Side-chain requirements of a nanobody against an FCD domain-containing protein

A helical surface that mixes leucines with amides, histidines and charged groups poses a chemical problem: a binder must cover the nonpolar atoms while compensating the polar ones for the water they lose. The target here, an FCD domain-containing protein from Actinomycetes, presents such a surface beside a loop. All structures and effects on binding are computed predictions, not measurements.

Target sequence: MGWADHYRRRDALDAVLSDARRDPSAPLIVDPDVFGSLHELLLALDHRWQNKLTARMESARLDGHMDEDRVTAELAAEEPVLRAVLDAHLSLGSYRTVGMTP

Starting nanobody: QVQLVESGGALVQPGGSLRLSCAASGFPVEFGYMRWYRQAPGKEREWVAGMRGFDGSTSYEDSVKGRFTISRDDARNTVYLQMNSLKPEDTAVYYCNVLRSRSYWGQGTQVTVSS

Structure prediction before any mutation:
Amino acid sequence: MGWADHYRRRDALDAVLSDARRDPSAPLIVDPDVFGSLHELLLALDHRWQNKLTARMESARLDGHMDEDRVTAELAAEEPVLRAVLDAHLSLGSYRTVGMTP
Amino acid sequence: QVQLVESGGALVQPGGSLRLSCAASGFPVEFGYMRWYRQAPGKEREWVAGMRGFDGSTSYEDSVKGRFTISRDDARNTVYLQMNSLKPEDTAVYYCNVLRSRSYWGQGTQVTVSS
Repeated sequence: MGWADHYRRRDALDAVLSDARRDPSAPLIVDPDVFGSLHELLLALDHRWQNKLTARMESARLDGHMDEDRVTAELAAEEPVLRAVLDAHLSLGSYRTVGMTP
Repeated sequence: QVQLVESGGALVQPGGSLRLSCAASGFPVEFGYMRWYRQAPGKEREWVAGMRGFDGSTSYEDSVKGRFTISRDDARNTVYLQMNSLKPEDTAVYYCNVLRSRSYWGQGTQVTVSS
């Protein structure tokens, strides 16, 4: 993925989160030019969460204040829409209905 | 909600093999950061292996690398830990864990490696 595609993907994720702010459980709009499916979009959102979490854990570890639950709760407070979208759209029943079996 | 149930723990001789299972509910196992931890008597719980949802990448604690393999079955919503070349030092209660909005833990399954 080149630089232009990287920025398009980041901007698309930001747009999804901006649109989801009012109702994180509403159907997500998947840009087919950026993501191949809802499943791919959800994996990208989860990856963003995991990357942010990893960075915070590393910082907390270096500071000697590593408490995994606290660090995760702090990230959730800073990124409430991202967390809420993931929670709403990754429930097994909801995911299986929309994503279909791979 | 999120629930993790481990199974497969047993008594096994040194050099033996065992496969642990972690049945998950409330989320698809291909999301989040799925991990195995273990706790030996009198010791702190320690990380053993992890698998990231996004790309399926795996990582292992040095003492188990090459002997243990984490894997998953998305259709059964289950994560596995294949343990080969077991040593007495591997004796512990093994816990499944997922890191999402917080850590979720199973109740654990006992693995005992003894001659």

Numbering is sequential along each chain and follows no antibody scheme. Initially, CDR1 of the binder places F31 against target H39, L42, L43, D46, L90 and Y95. In CDR2, F54 rests on target H47, and in CDR3, L99 covers target L53 and M57. Every mutation is made in the binder, on the best design so far, called the incumbent.

1. With S101D in CDR3, predicted binding improves, and this design becomes the incumbent. Like the serine, the aspartate lies against target R83, plausibly adding electrostatic attraction, although it also approaches the like-charged target D87. Binder S103 loses its hydrogen bond to target E68.

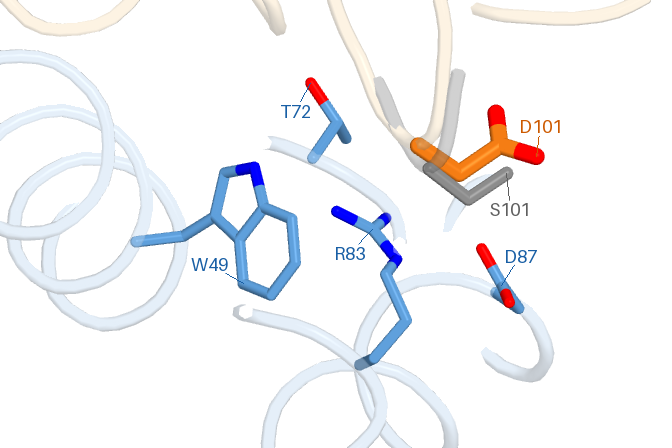
S101D near target R83 and D87, with the old side chain gray, the new one orange and target residues blue. Here and below, any dashes link polar atoms that lie close in one sampled model; a bond that most other predictions lack is treated as absent in the text.

2. For the P28V and F31I variant, predicted affinity falls sharply. Within CDR1, proline packs against target L90, L92 and Y95, whereas valine only grazes L90, and isoleucine misses the target L42 that phenylalanine reaches. Reduced nonpolar coverage probably costs binding, but neither mutation is isolated.

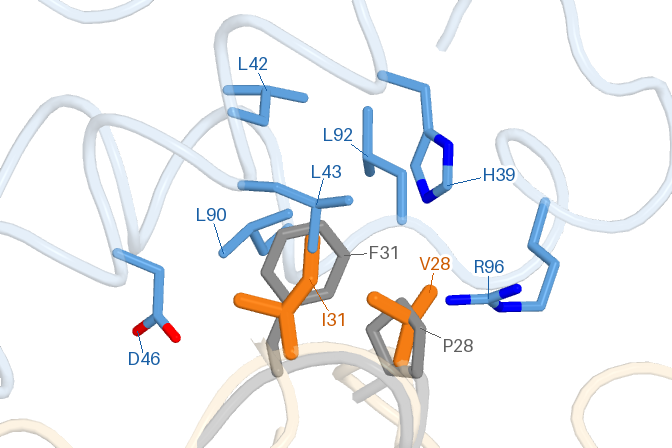
F31I and P28V among target L42, L43, L90 and L92.

3. Together, F27L, P28T, Y33Q and F54Y strengthen modelled binding, giving a new incumbent with a shifted pose. Q33 in CDR1 hydrogen-bonds to target Q50, which tyrosine only brushed. Y54 keeps a ring on target H47 and adds hydrogen bonds to H47 and N51, while binder L27 and T28 make little contact. Better polar pairing may explain the gain, though no single mutation can be credited.

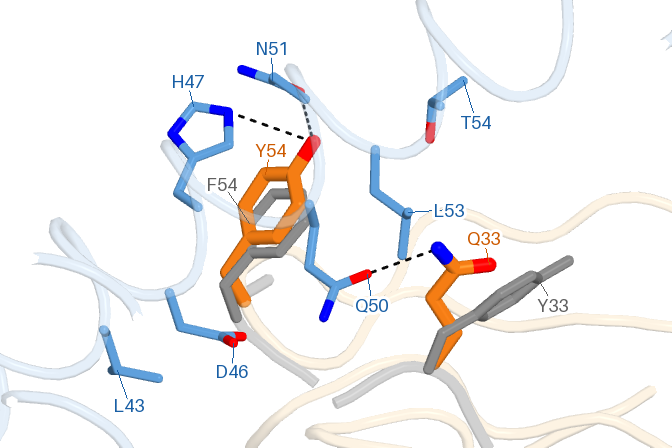
F54Y and Y33Q beside target H47, Q50 and N51.

4. The combination F31T, G32N, R100I and S103D is a predicted loser by a wide margin. No reliable pose emerges, so any explanation rests on the old contacts. Threonine is too small to replace the F31 ring, and aspartate at binder position 103 would face target E68, formerly the serine's hydrogen-bond partner.

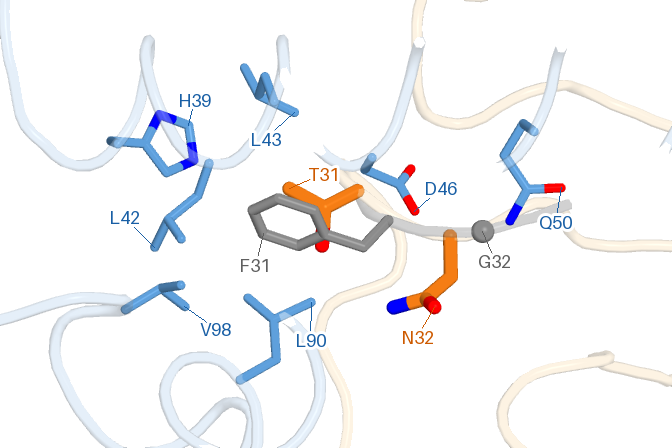
F31T and G32N laid onto the incumbent's pose, near target L42, L43 and D46.

5. With T28L, E30N, F31I and R52S, computed binding worsens greatly, and the model cannot place the binder with confidence. In the incumbent, E30 hydrogen-bonds to target H39, and R52 in CDR2 to target N51 and T54. Shortening both while removing the F31 ring may disturb too many supports at once.

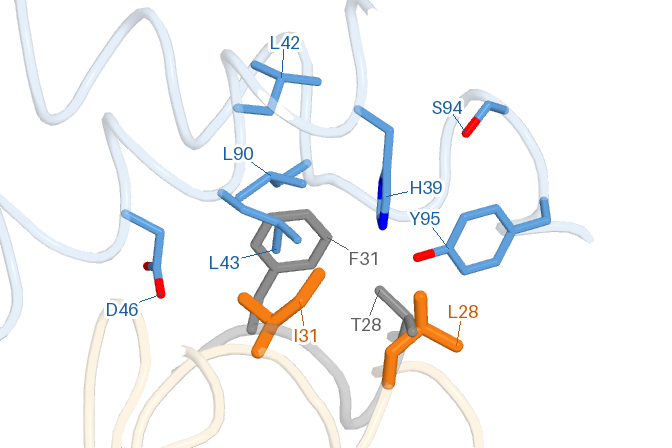
F31I and T28L near target L42, L43, L90 and Y95.

6. For the G26Y, R52S, Y54R and D101K variant, expected affinity drops steeply, and its placement is uncertain. CDR2 gives up the side chains that bond to target H47, N51 and T54. Lysine could pair with target D87, but any such benefit fails to rescue the combination.

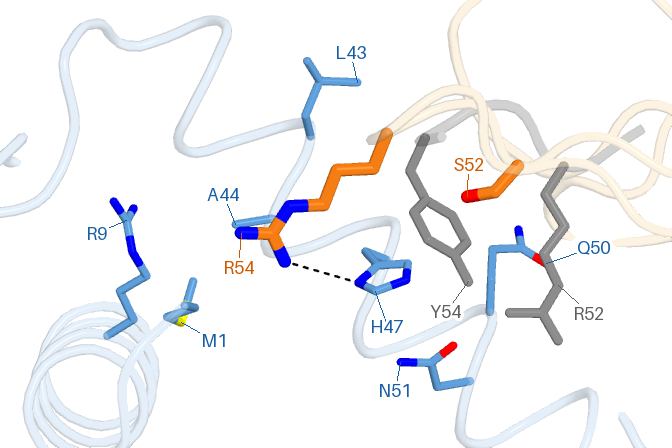
Y54R and R52S near target H47, Q50 and N51.

7. The effect of L27F, T28P, Q33Y and R52F is to weaken predicted binding severely. P28 regains packing on target Y95, but the hydrogen bonds from binder positions 33 and 52 to target Q50, N51 and T54 vanish, as does that from binder E30 to target H39. Rings appear to be poor substitutes for these polar side chains.

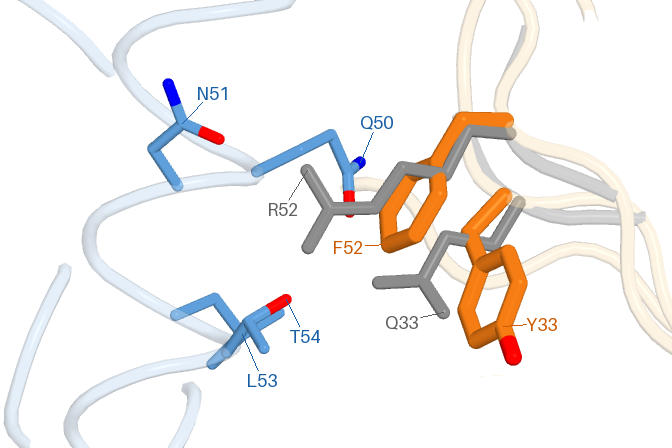
R52F and Q33Y facing target Q50, N51 and T54.

8. F31L alone counts as a loser in the model. Leucine retains target L43, D46 and L90 but no longer reaches H39 or L42. Hydrophobicity by itself seems insufficient here, where a broad aromatic ring spans more of the patch.

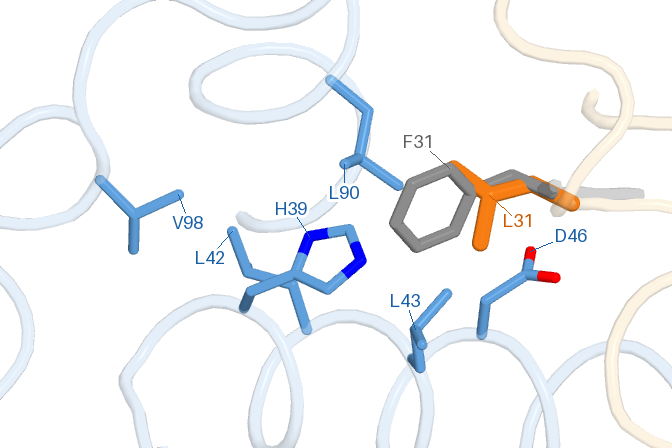
F31L among target H39, L42, L43, D46 and L90.

9. With L27G, F31L, Y54H and D101G, modelled binding deteriorates markedly, leaving no dependable pose. Beyond the known cost of F31L, histidine lacks the hydroxyl that Y54 offers target H47 and N51, and the glycines may loosen their loops.

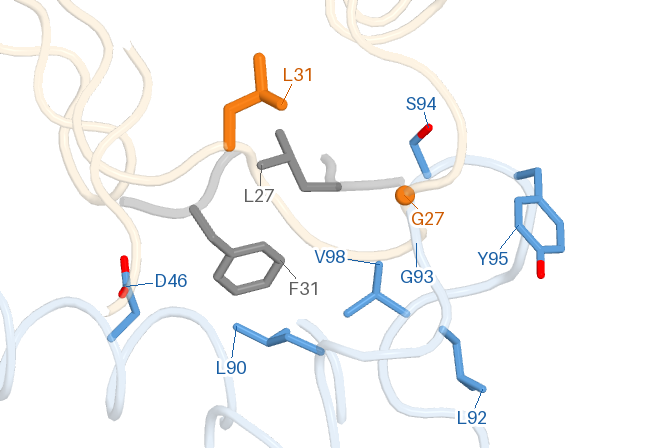
F31L and L27G laid onto the incumbent's pose, near target D46, L90 and S94.

10. For the L27T and Q33S variant, predicted affinity falls a long way. Position 27 of the binder remains peripheral, while serine appears too short to keep the hydrogen bond to target Q50. The pose shifts, and even a new salt bridge from binder E30 to target R96 does not compensate.

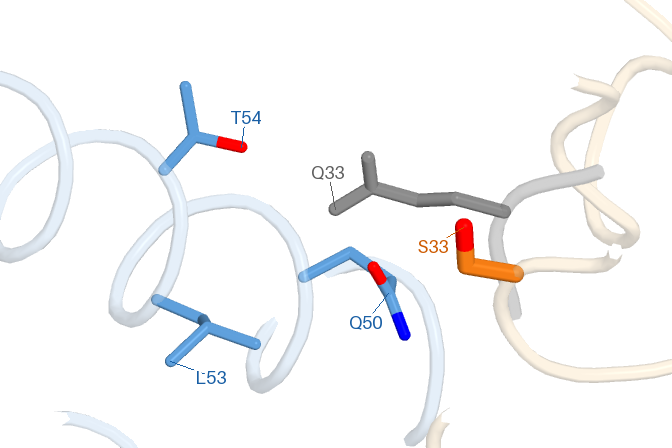
Q33S beside target Q50, L53 and T54.

11. R52D weakens computed binding. Arginine hydrogen-bonds to target N51 and T54, whereas aspartate only skims target H47 in a shifted pose. The site probably favors a long hydrogen-bond donor over a short carboxylate.

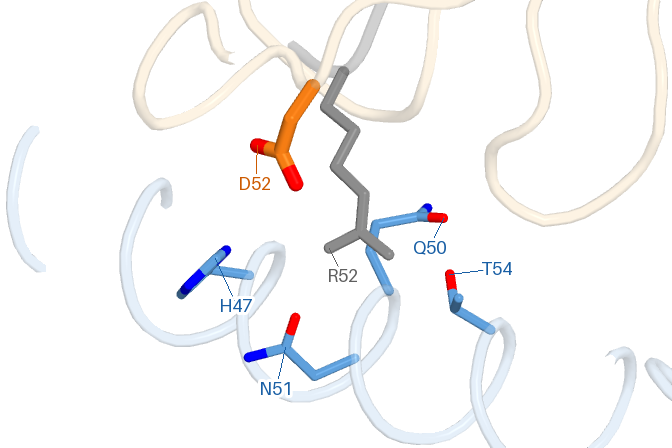
R52D near target H47, N51 and T54.

12. The set E30V, F31M, G32L and S103R is predicted to be a heavy loser, and yields no trustworthy complex. Valine cannot hydrogen-bond to target H39, methionine lacks a ring, and leucine may crowd the place where the binder's G32 backbone meets target D46.

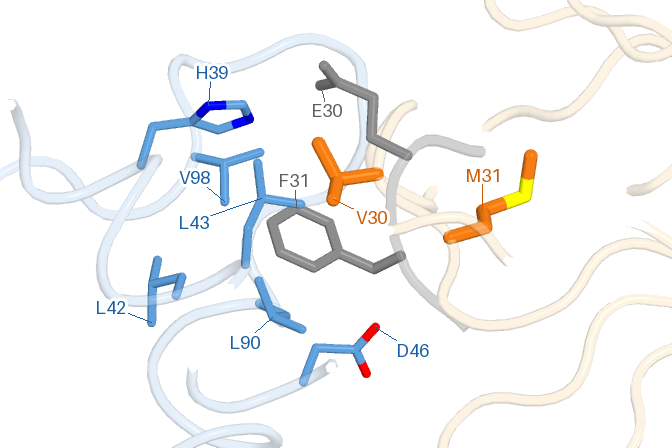
F31M and E30V laid onto the incumbent's pose, near target H39, L42 and L43.

13. With L27M, F31L, R52K and S103G, expected binding worsens substantially, and the pose is unresolved. The changes look mild, but lysine lacks the forked guanidinium suited to bridging target N51 and T54, glycine has no hydroxyl for target E68, and F31L is already unfavorable alone.

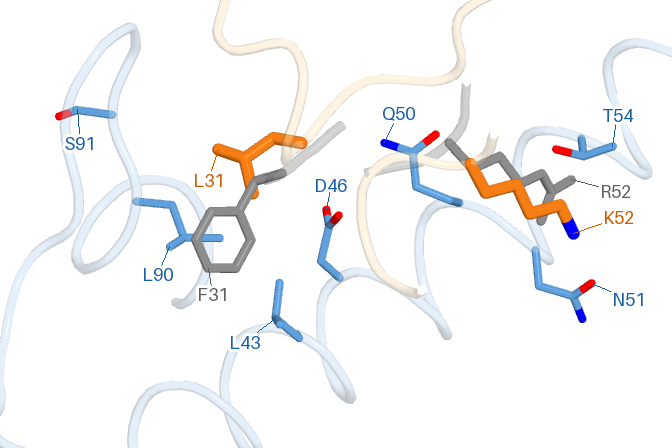
F31L and R52K near target L43, D46, N51 and T54.

14. For the T28Y and S103N variant, predicted affinity rises, making it the incumbent. Threonine scarcely meets the target loop, whereas tyrosine packs on its Y95 and R96 and hydrogen-bonds to the R96 backbone. In CDR3, N103 bonds to target D69 where serine bonded to E68. The added loop contact is an attractive explanation, but the mutations are not separated.

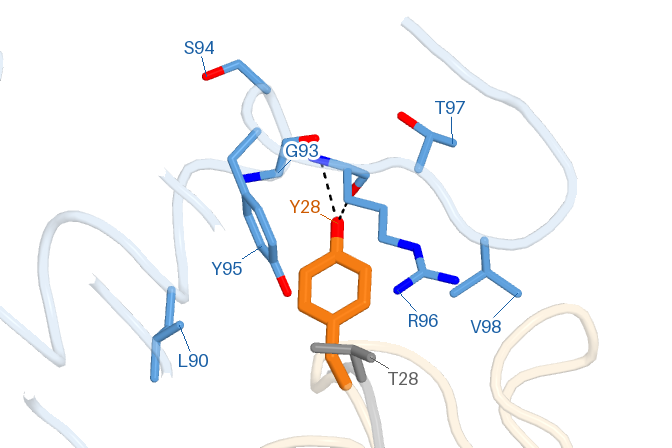
T28Y beside target S94, Y95, R96 and V98.

15. R52D, applied to this new incumbent, again weakens modelled binding. The hydrogen bond to target N51 disappears with no stable replacement, and binder Q33 loses its bond to target Q50. Extra contacts from binder L99 to target E68 and T72 do not offset this.

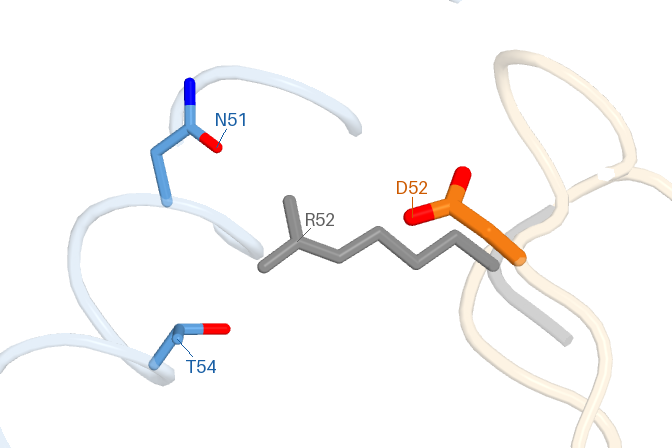
R52D facing target N51 and T54.

16. F31L in this background is a predicted loser by a large margin. Leucine keeps target L43, D46, L90 and Y95 and gives up only L42. That loss recurs in every confidently placed substitution of F31, suggesting that reach matters, although the contacts alone hardly explain the size of the drop.

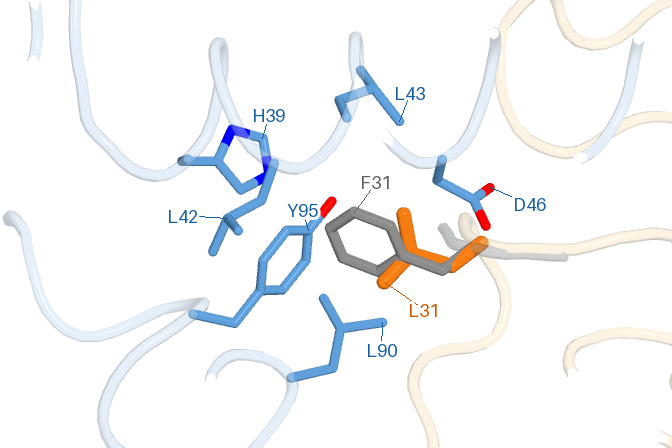
F31L among target L42, L43, L90 and Y95.

17. With R35S, Y54E, R102G and N103D, computed binding declines drastically, and no convincing pose is found. The binder forfeits the R35 salt bridge to target E68 and the ring on target H47, while aspartate would confront target D69. Making the binder more negative probably suits these acidic surroundings poorly.

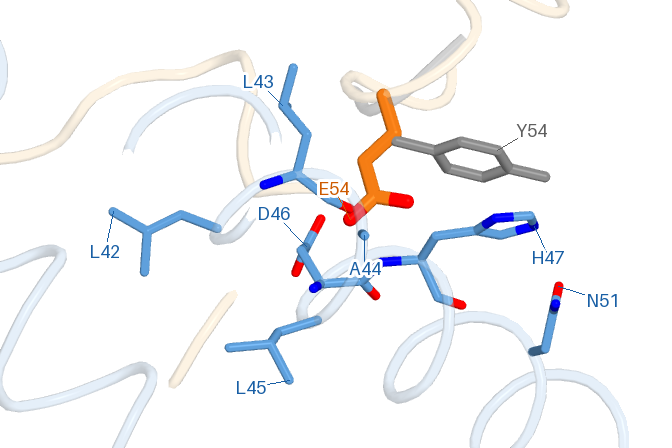
Y54E laid onto the incumbent's pose, near target D46, H47 and N51.

18. For the G32D variant, predicted affinity falls. The backbone hydrogen bond to target D46 survives, but the new carboxylate sits close to that same acid. Repulsion is the likely cost, despite added contacts from binder Y28 to target L90 and S91.

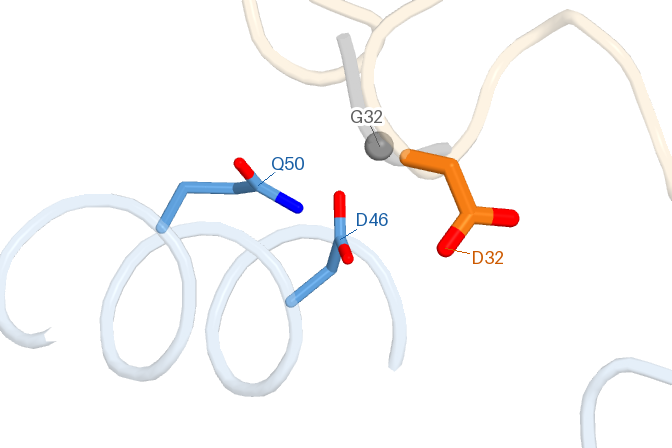
G32D beside target D46 and Q50.

The best is design 14, which carries F27L, P28Y, Y33Q, F54Y, S101D and S103N relative to the start. It is predicted to bind far better than the starting nanobody, although confidence in its interface is only moderate.

Final nanobody: QVQLVESGGALVQPGGSLRLSCAASGLYVEFGQMRWYRQAPGKEREWVAGMRGYDGSTSYEDSVKGRFTISRDDARNTVYLQMNSLKPEDTAVYYCNVLRDRNYWGQGTQVTVSS

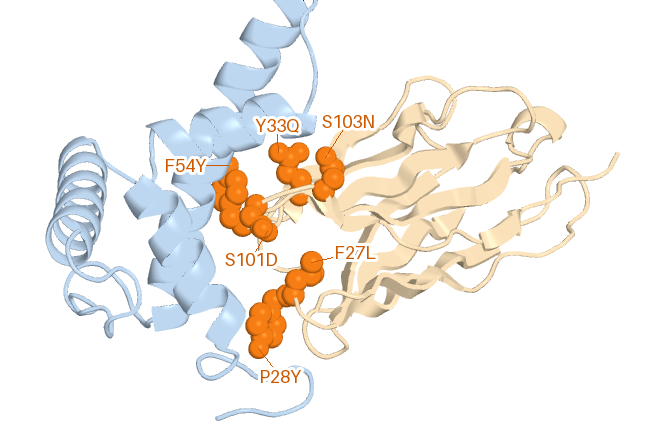
The final complex, with the target pale blue, the binder pale orange and side chains that differ from the start as orange spheres.

The predictions favor phenylalanine at binder position 31, spanning target L42, L43 and L90, and arginine at 52, donating to target N51. Glycine at 32 lets the backbone meet target D46 without adding charge. These preferences rest on single mutations, as does that for aspartate at 101 beside target R83.

Evidence from combined mutations favors tyrosine at binder position 28 against the target's Y95 and R96, glutamine at 33 for target Q50, tyrosine at 54 for target H47, and asparagine at 103 for target D69. Binder E30, R35 and L99 retain contacts with target H39, E68 and the L53/M57 patch respectively, but are not tested individually. The predictions argue against aliphatic replacements for F31, a short acid at position 52, and new negative charge beside target D46 or, less certainly, E68 and D69.